Researcher: The target is a PARP-type domain-containing protein from Aspergillus, possibly one domain of it: MPSYRLEQASTGRAGCQNKECKDEKVKIAKGELRLGTWVDTERIQAFFWRHWGCVTPRIIASLNENLGDDDEKDYEQLDGFEDLTPENQEKVKKALEQGHVDDKEWKGDIEMNRPGKNGFRKRGSKKKTAAAEVCLTITTM
The starting binder is a nanobody, numbered straight along its chain: EVQLVESGGGLVQTGDSLRLSCAASGSIDIYPIMAWFRQAPGKQRELVARVTRKGRAKYADFAKVRFTISRDTAKQTVYLQMSSLRPEDTAVYYCAVRLKMRPYWGQGTQVTVSS

This is the structural model for those sequences.
């Protein structure tokens, strides 16, 4: 199982490992809640970060599994949890209880932000759905 | 810090049973997960089974019929009961615990199953 860490970003220099963020070279802003995954290879021993809104339901399930999947969760076992603001602590607790990050924070398709899902975009609904909505605005007004 | 002492490995024949033990330092309550992994020569380390503080277990597919993981809260110890052993089960078996989202590993105990 992966090792995880929670932080409010100490600088704005780290990128997000979500595919879309990585392709656009989006950085995680200083102070923003982020989740780190520990990478340990022969060449690399470092945390790789994601915006909180880029944390998929599959990753939330993995965090819960690390806590033992028990009804009463020991949130202090989450590395970095104790250093989060009370507001961010509540965001994390809610996500672990419901199995996904809050829809307001989620950066993907809403249908993908539910337990059992992994990824950001519904298969077959990618760029066409976004383009159609933009075209709708043009054609109706 | 975290110390793990494994025991119970050895040479056995096909069909035999073995019980592996791993004593962890500190209180049993501090480890949300205790687990057994194995690594055969030339293969990657793989999960065998893991167990939570409340005794909820998960198994790899190859283990779920023949192996049982358990914890003894009084002894800070996790066990792996292995039954109907096969030559394919030959590996170094590693005890692992999770603490603060980080894994800690024992030194491993050799299990060799002869034909």
């Amino acid at each position: 199982m992966p090792s995880y860490r929670l932080e409010q970003a100490s600088t704005g220099r780290a990128g997000c490992q979500n595919k879309e963020c990585k392709d656009e070279k989006v950085k995680i802003a200083k102070g923003e809640l982020r989740l780190g995954t520990w990478v340990d290879t022969e060449r690399i021993q470092a945390f790789f970060w994601r915006h909180w809104g880029c944390v998929t339901p599959r990753i939330i399930a993995s965090l819960n599994e690390n806590l033992g999947d028990d009804d009463e969760k020991d949130y202090e076992q989450l590395d970095g949890f104790e250093d989060l603001t009370p507001e961010n602590q509540e965001k994390v607790k809610k996500a672990l209880e419901q199995g996904h990050v809050d829809d307001k924070e989620w950066k993907g398709d809403i249908e993908m932000n539910r337990p059992g899902k992994n990824g950001f975009r519904k298969r077959g609904s990618k760029k066409k759905t976004a383009a159609a909505e933009v075209c709708l605005t043009i054609t109706t007004m | 810090e975290v110390q793990l002492v494994e025991s119970g490995g050895g040479l056995v024949q096909t069909g035999d049973s073995l019980r592996l033990s791993c004593a962890a330092s500190g209180s049993i309550d501090i480890y949300p997960i205790m687990a057994w992994f194995r690594q055969a020569p030339g293969k990657q380390r793989e999960l065998v089974a893991r167990v939570t503080r409340k005794g909820r277990a998960k198994y790899a597919d190859f283990a779920k019929v023949r192996f049982t993981i358990s914890r003894d809260t009084a002894k800070q110890t996790v066990y792996l009961q292995m039954s109907s052993l096969r030559p394919e089960d030959t590996a170094v078996y590693y005890c692992a615990v999770r603490l603060k989202m980080r894994p800690y590993w024992g030194q491993g105990t050799q299990v060799t199953v002869s034909s």
Everything discussed here, structures and binding outcomes alike, is computed; none of it comes from an assay. Is binding to the target preserved in the P32I/T52V variant?

Modeller: No, it's predicted to be much reduced. In the parent sequence, Pro32 in CDR1 packs against target Leu67 and Gln77, while Thr52 in CDR2 touches Gly68 and hydrogen-bonds to Asp70. With both substitutions, the model can't place the binder reliably. Valine has no hydroxyl to offer Asp70, which may contribute, but the two changes aren't separated. The parent sequence stays.

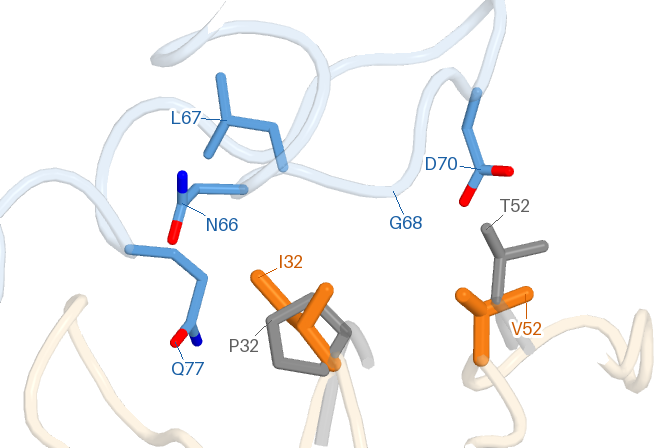
P32I/T52V near target residues Asn66, Leu67, Gly68, Asp70 and Gln77, with old side chains in gray, new ones in orange and the target in blue. These views use one predicted model apiece and draw its polar contacts as dashes; a bond that most other predictions lack is treated as absent in the text.

Researcher: If it isn't too much trouble, could you let me know whether K54Y/K100L is likely to hurt the interaction with the target?

Modeller: Yes, the predicted loss is large. Lys54 in CDR2 lies against target Asp70, and Lys100 in CDR3 forms a salt bridge with Glu82 as well as a backbone hydrogen bond to Gln77. The variant yields no dependable binding pose. Both substitutions remove a positive charge facing acidic residues, a plausible reason for the drop. We keep the parent sequence.

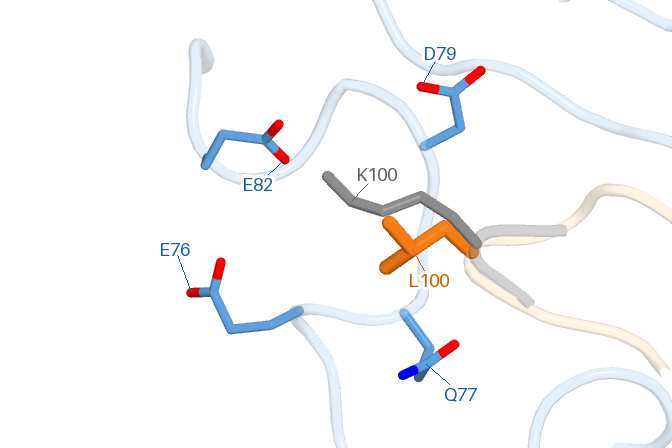
K100L laid onto the earlier design's pose, with target residues Glu76, Gln77, Asp79 and Glu82.

Researcher: quick q: does K54D/M101N make the binder bind the target better?

Modeller: No, it's predicted to bind far worse. Lys54 again starts out against Asp70. Met101, in CDR3, packs on target Tyr4, Asn66, Gln77, Leu78 and Asp79, and its backbone hydrogen-bonds to Ser3 and Gln77. The modelled complex loses its well-defined arrangement. Asp54 would put a negative charge beside Asp70, so repulsion is a likely factor, though Asn101 may matter too. The parent sequence is unchanged.

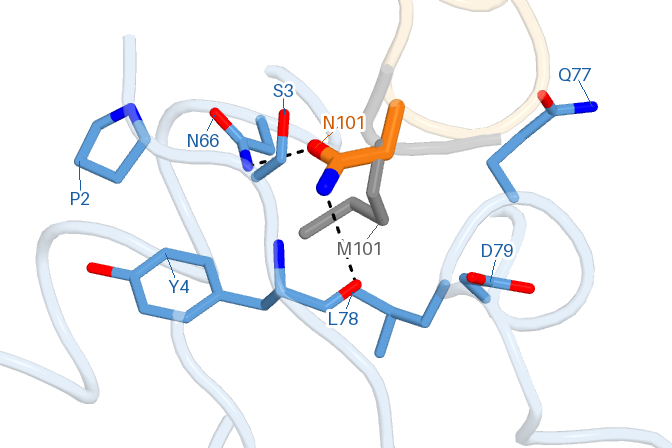
M101N among target residues Pro2, Ser3, Tyr4, Asn66, Gln77, Leu78 and Asp79.

Researcher: What happens to binding if we go with K54F/R56K?

Modeller: It gets much weaker, by prediction. Besides Lys54 at Asp70, this variant alters Arg56 in CDR2, whose side chain hydrogen-bonds to the backbone of target Asp69. Neither new contact can be read, because no trustworthy pose emerges. Lys56 keeps its positive charge but Phe54 doesn't, so lost charge at 54 may be part of the problem. The parent sequence still stands.

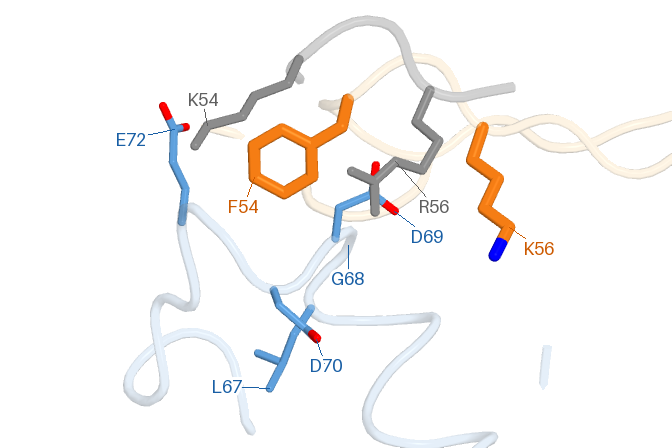
K54F/R56K near target residues Leu67, Gly68, Asp69, Asp70 and Glu72.

Researcher: What does T52S/L99H do to binding?

Modeller: It strengthens binding, according to the predictions. Ser52 keeps both of Thr52's contacts, touching Gly68 and hydrogen-bonding to Asp70. In CDR3, Leu99 only grazes target Gln77, whereas His99 hydrogen-bonds to it. Elsewhere, Lys58 loses its salt bridge with Glu65 and Arg98 its contacts with Met1. The polar histidine probably suits Gln77 better than leucine does, but the pair is scored together. This variant becomes the parent sequence.

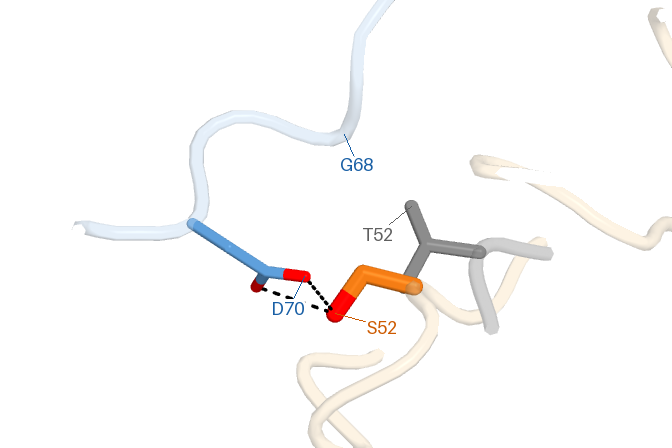
T52S beside target residues Gly68 and Asp70.

Researcher: Claim: the I30E/I33L variant and the running best bind the target about equally. True or false?

Modeller: True, they're predicted to be about equal. Both positions are in CDR1. Ile30 makes a backbone hydrogen bond to target Gln77, which Glu30 loses, leaving only slight contact. Leu33 keeps Ile33's packing on Asn66 and Gly68 and adds Met141. The loss and the gain may offset each other. The variant isn't carried forward.

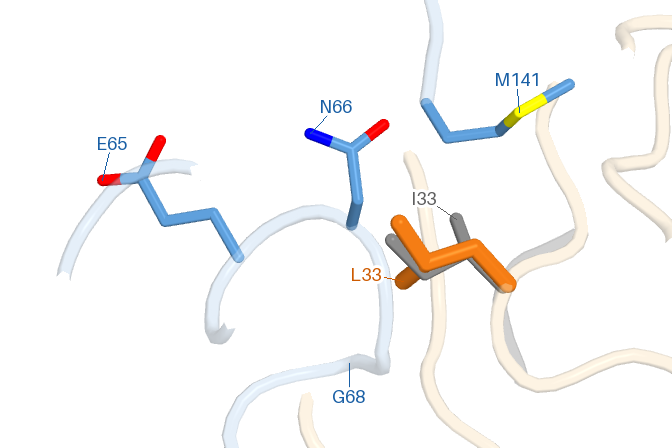
I33L near target residues Glu65, Asn66, Gly68 and Met141.

Researcher: Is binding to the target preserved in the R98Y/M101T variant?

Modeller: No, a large reduction is predicted. Arg98 in CDR3 hydrogen-bonds to Asn66 and the backbone of Thr140, and packs on Asn66 and Met141. Met101 packs on Pro2, Tyr4, Asn66, Leu67 and Leu78, with backbone hydrogen bonds to Ser3. The variant gives no settled pose. Threonine is smaller than methionine and probably fills that largely hydrophobic site less well, but Tyr98 could be equally responsible. The parent sequence remains.

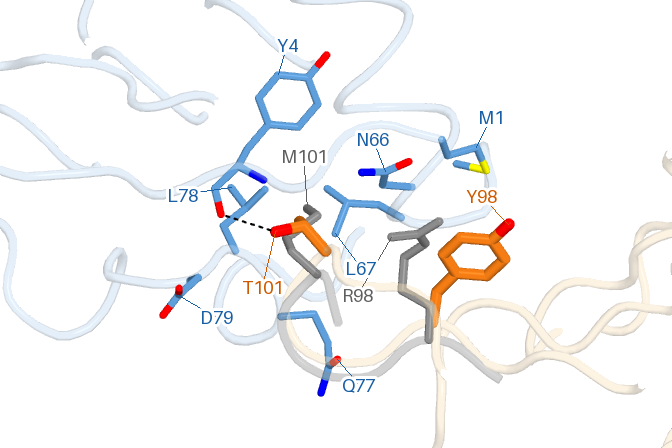
R98Y/M101T among target residues Met1, Tyr4, Asn66, Leu67, Gln77, Leu78 and Asp79.

Researcher: Could you let me know whether R98L/M101Y is likely to hurt the interaction with the target?

Modeller: Yes, and severely, by prediction. The same two CDR3 residues change, putting the same contacts at stake, and again the model finds no convincing placement. Tyrosine is bulkier and more rigid than methionine, so it may not fit the site, while Leu98 can't replace arginine's hydrogen bonds. Which one matters more is unresolved. The parent sequence holds.

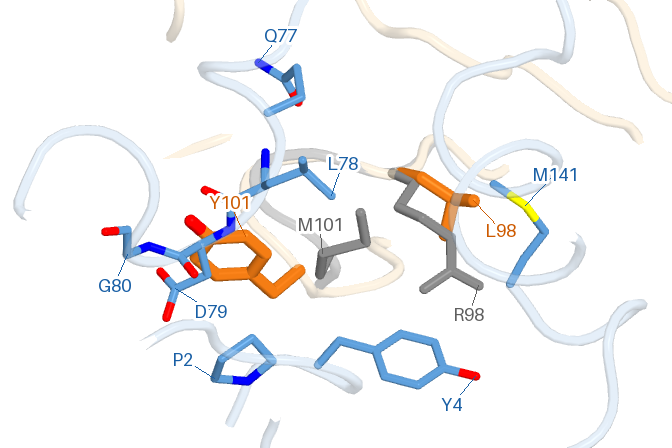
R98L/M101Y laid onto the earlier design's pose, with target residues Pro2, Tyr4, Gln77, Leu78, Asp79, Gly80 and Met141.

Researcher: quick q: does S52L/K54R/R102H make the binder bind the target better?

Modeller: No, it's expected to bind far worse. Ser52 and Lys54 in CDR2 both meet Asp70, the lysine partly through its backbone, and Arg102 in CDR3 packs on target Met1 and Pro2. No reliable pose survives. Arg54 retains the positive charge, so lost charge there can't be the explanation; Leu52's missing hydroxyl is one candidate, and His102 is another. The parent sequence stays.

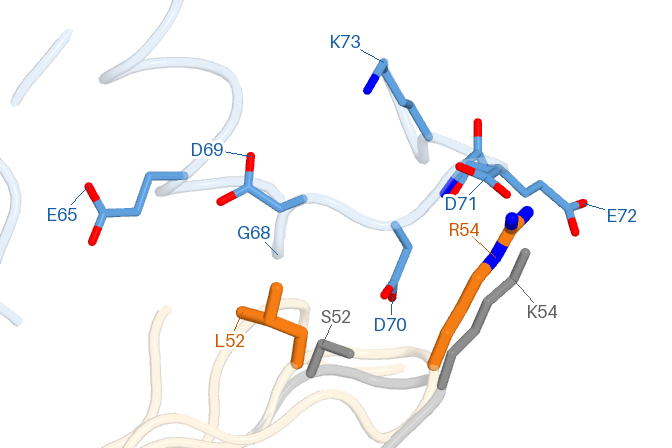
S52L/K54R laid onto the earlier design's pose, with target residues Glu65, Gly68, Asp69, Asp70, Asp71, Glu72 and Lys73.

Researcher: What happens to binding if we go with R98V/H99D?

Modeller: It weakens greatly in the predictions, though this time the contacts can be read. Val98 swaps Arg98's contacts with Asn66, Thr140 and Met141 for packing on Met1. Asp99 loses His99's hydrogen bond to Gln77 and scarcely meets it. Backbone hydrogen bonds from Ile30 to Gln77 and from Lys54 to Asp70 also vanish. Asp99 adds negative charge near an acidic stretch of the target, which may hurt. The parent sequence is kept.

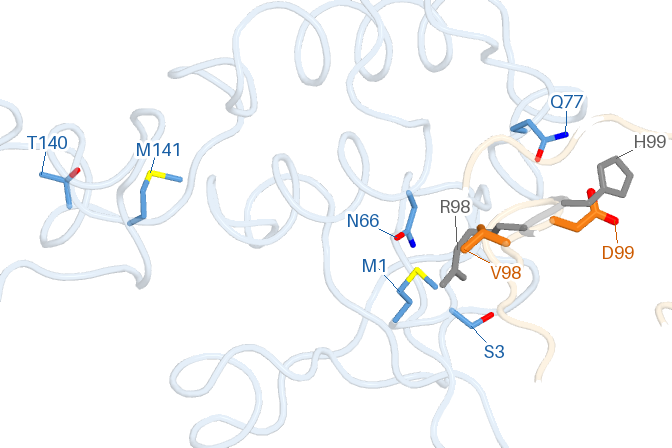
R98V/H99D near target residues Met1, Ser3, Asn66, Gln77, Thr140 and Met141.

Researcher: What does I33L/R56L do to binding?

Modeller: It's predicted to improve it. Leu33 packs on Asn66 and Gly68 just as Ile33 does. Arg56 gives up salt bridges with Asp70 and Asp71, and Leu56 makes only light contact with Gly68, Asp69 and Asp70. Asp29 gains a hydrogen bond to Gln77, but Ile30 and His99 lose theirs. These contacts don't explain the gain. I33L is neutral when paired with I30E, which hints at R56L without proving it. This is the new parent sequence.

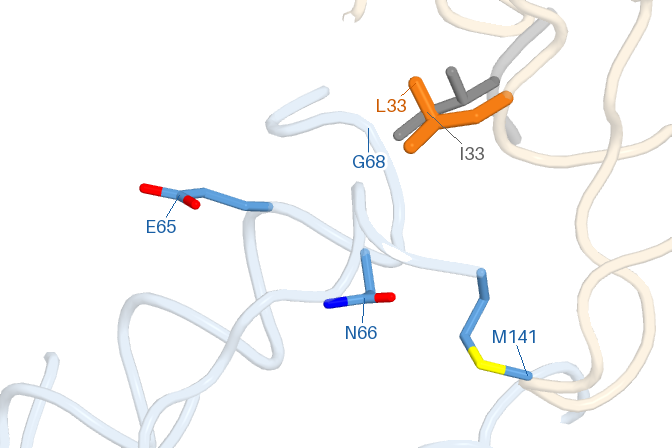
I33L near target residues Glu65, Asn66, Gly68 and Met141.

Researcher: Claim: the I30E/G55D/R98V variant and the running best bind the target about equally. True or false?

Modeller: False; the variant is predicted to bind better. Glu30 makes a backbone hydrogen bond to Gln77, where Ile30 makes only marginal contact. Asp55, in CDR2, has no steady target contact, like Gly55 before it. Val98 trades Arg98's hydrogen bonds to Ser3 and Asn66 for packing on Met1 and Asn66, and Phe37 now reaches Met1 too. Added hydrophobic contact at Met1 may help, but the three substitutions aren't separated. The variant becomes the parent sequence.

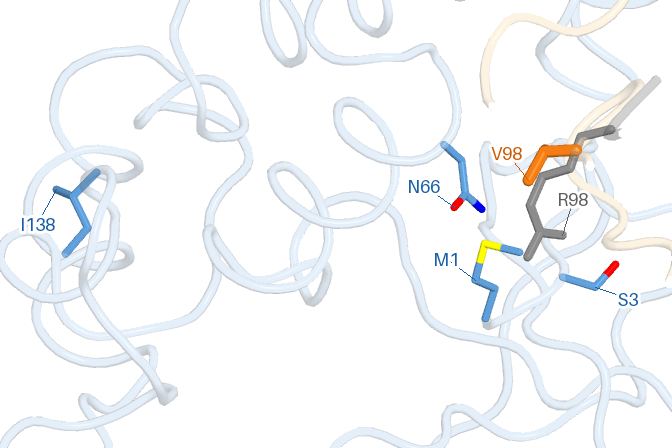
R98V near target residues Met1, Ser3, Asn66 and Ile138.

Researcher: Is binding to the target preserved in the E30N/L33P variant?

Modeller: No, it's predicted to fall sharply. Glu30's backbone hydrogen bond to Gln77 and Leu33's packing on Asn66 and Gly68 are both put at risk, and the model no longer commits to one pose. Proline restricts the backbone and is smaller than leucine, so it may disturb CDR1, but Asn30 can't be excluded. The parent sequence stays.

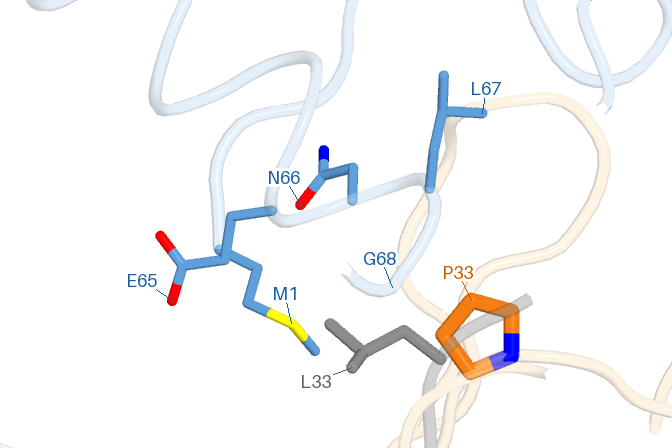
L33P laid onto the earlier design's pose, with target residues Met1, Glu65, Asn66, Leu67 and Gly68.

Researcher: Is R53H/K100E likely to hurt the interaction with the target?

Modeller: Yes, the expected damage is large. Arg53 in CDR2 forms a salt bridge with Asp74. Lys100 forms one with Glu82, and its side chain also hydrogen-bonds to the backbone of Glu76. The variant has no pose worth trusting. Glu100 would face Glu82 with like charge, a probable source of repulsion, while the share due to His53 is unknown. The parent sequence is retained.

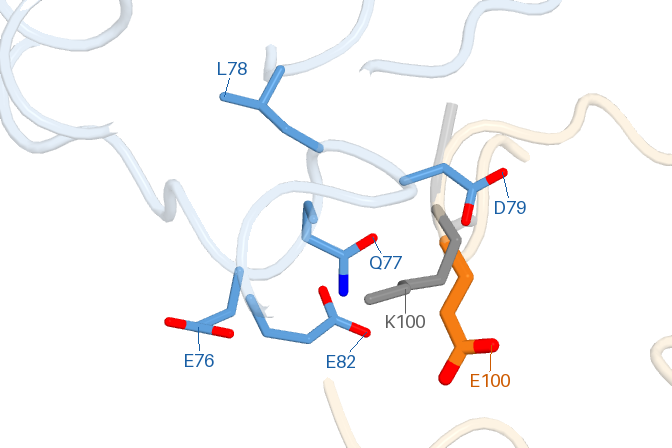
K100E laid onto the earlier design's pose, with target residues Glu76, Gln77, Leu78, Asp79 and Glu82.

Researcher: quick q: does R50Y/S52D/K54A make the binder bind the target better?

Modeller: No, much worse, by prediction. All three are in CDR2: Arg50 forms salt bridges with Glu65 and Asp69, Ser52 hydrogen-bonds to Asp70, and Lys54 forms a salt bridge with Glu72. The binding pose becomes unreliable. Together the changes remove two positive charges and add a negative one against an acidic surface, which likely explains much of the loss. The parent sequence is unchanged.

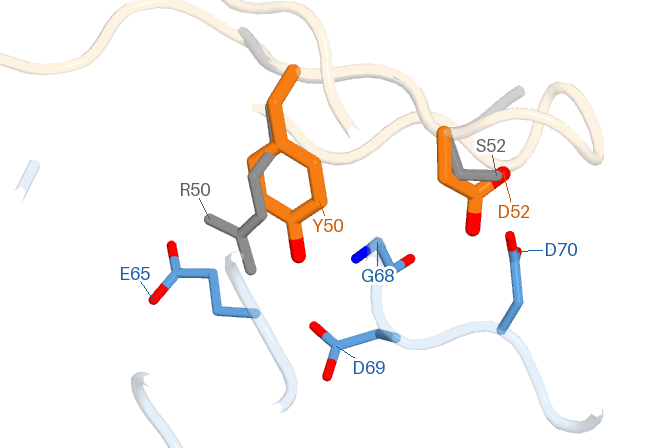
R50Y/S52D laid onto the earlier design's pose, with target residues Glu65, Gly68, Asp69 and Asp70.

Researcher: Which design comes out best overall?

Modeller: The I30E/G55D/R98V variant, which also carries T52S, L99H, I33L and R56L. It's predicted to bind far better than the starting nanobody: EVQLVESGGGLVQTGDSLRLSCAASGSIDEYPLMAWFRQAPGKQRELVARVSRKDLAKYADFAKVRFTISRDTAKQTVYLQMSSLRPEDTAVYYCAVVHKMRPYWGQGTQVTVSS

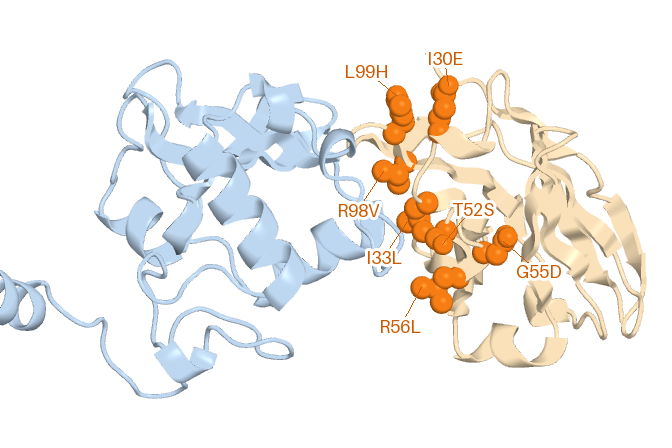
The whole final complex, with the target in pale blue, the binder in pale orange and the side chains that differ from the start as orange spheres.

Researcher: So what does this target want from a binder?

Modeller: The predictions favor positive charge against its acidic surface: Arg50 for Glu65 and Asp69, Arg53 for Asp74, Lys54 for Asp70 and Glu72, and Lys100 for Glu82. Every variant that changes one of these fares far worse, even with the conservative K54R, though always alongside other substitutions. Charge isn't needed everywhere, since R56L appears in an improved variant.

At 52, a small hydroxyl side chain is favored; valine, leucine and aspartate all occur in failed combinations. At 101, methionine looks best kept, as asparagine, threonine and tyrosine each accompany a large loss. Leucine is accepted at 33, while proline is suspect. Val98 depends on its company: it appears in a poor variant with Asp99 and a better one with His99. The predictions therefore advise against placing acidic residues opposite the target's own, and against trading Met101 for a polar or bulky aromatic side chain.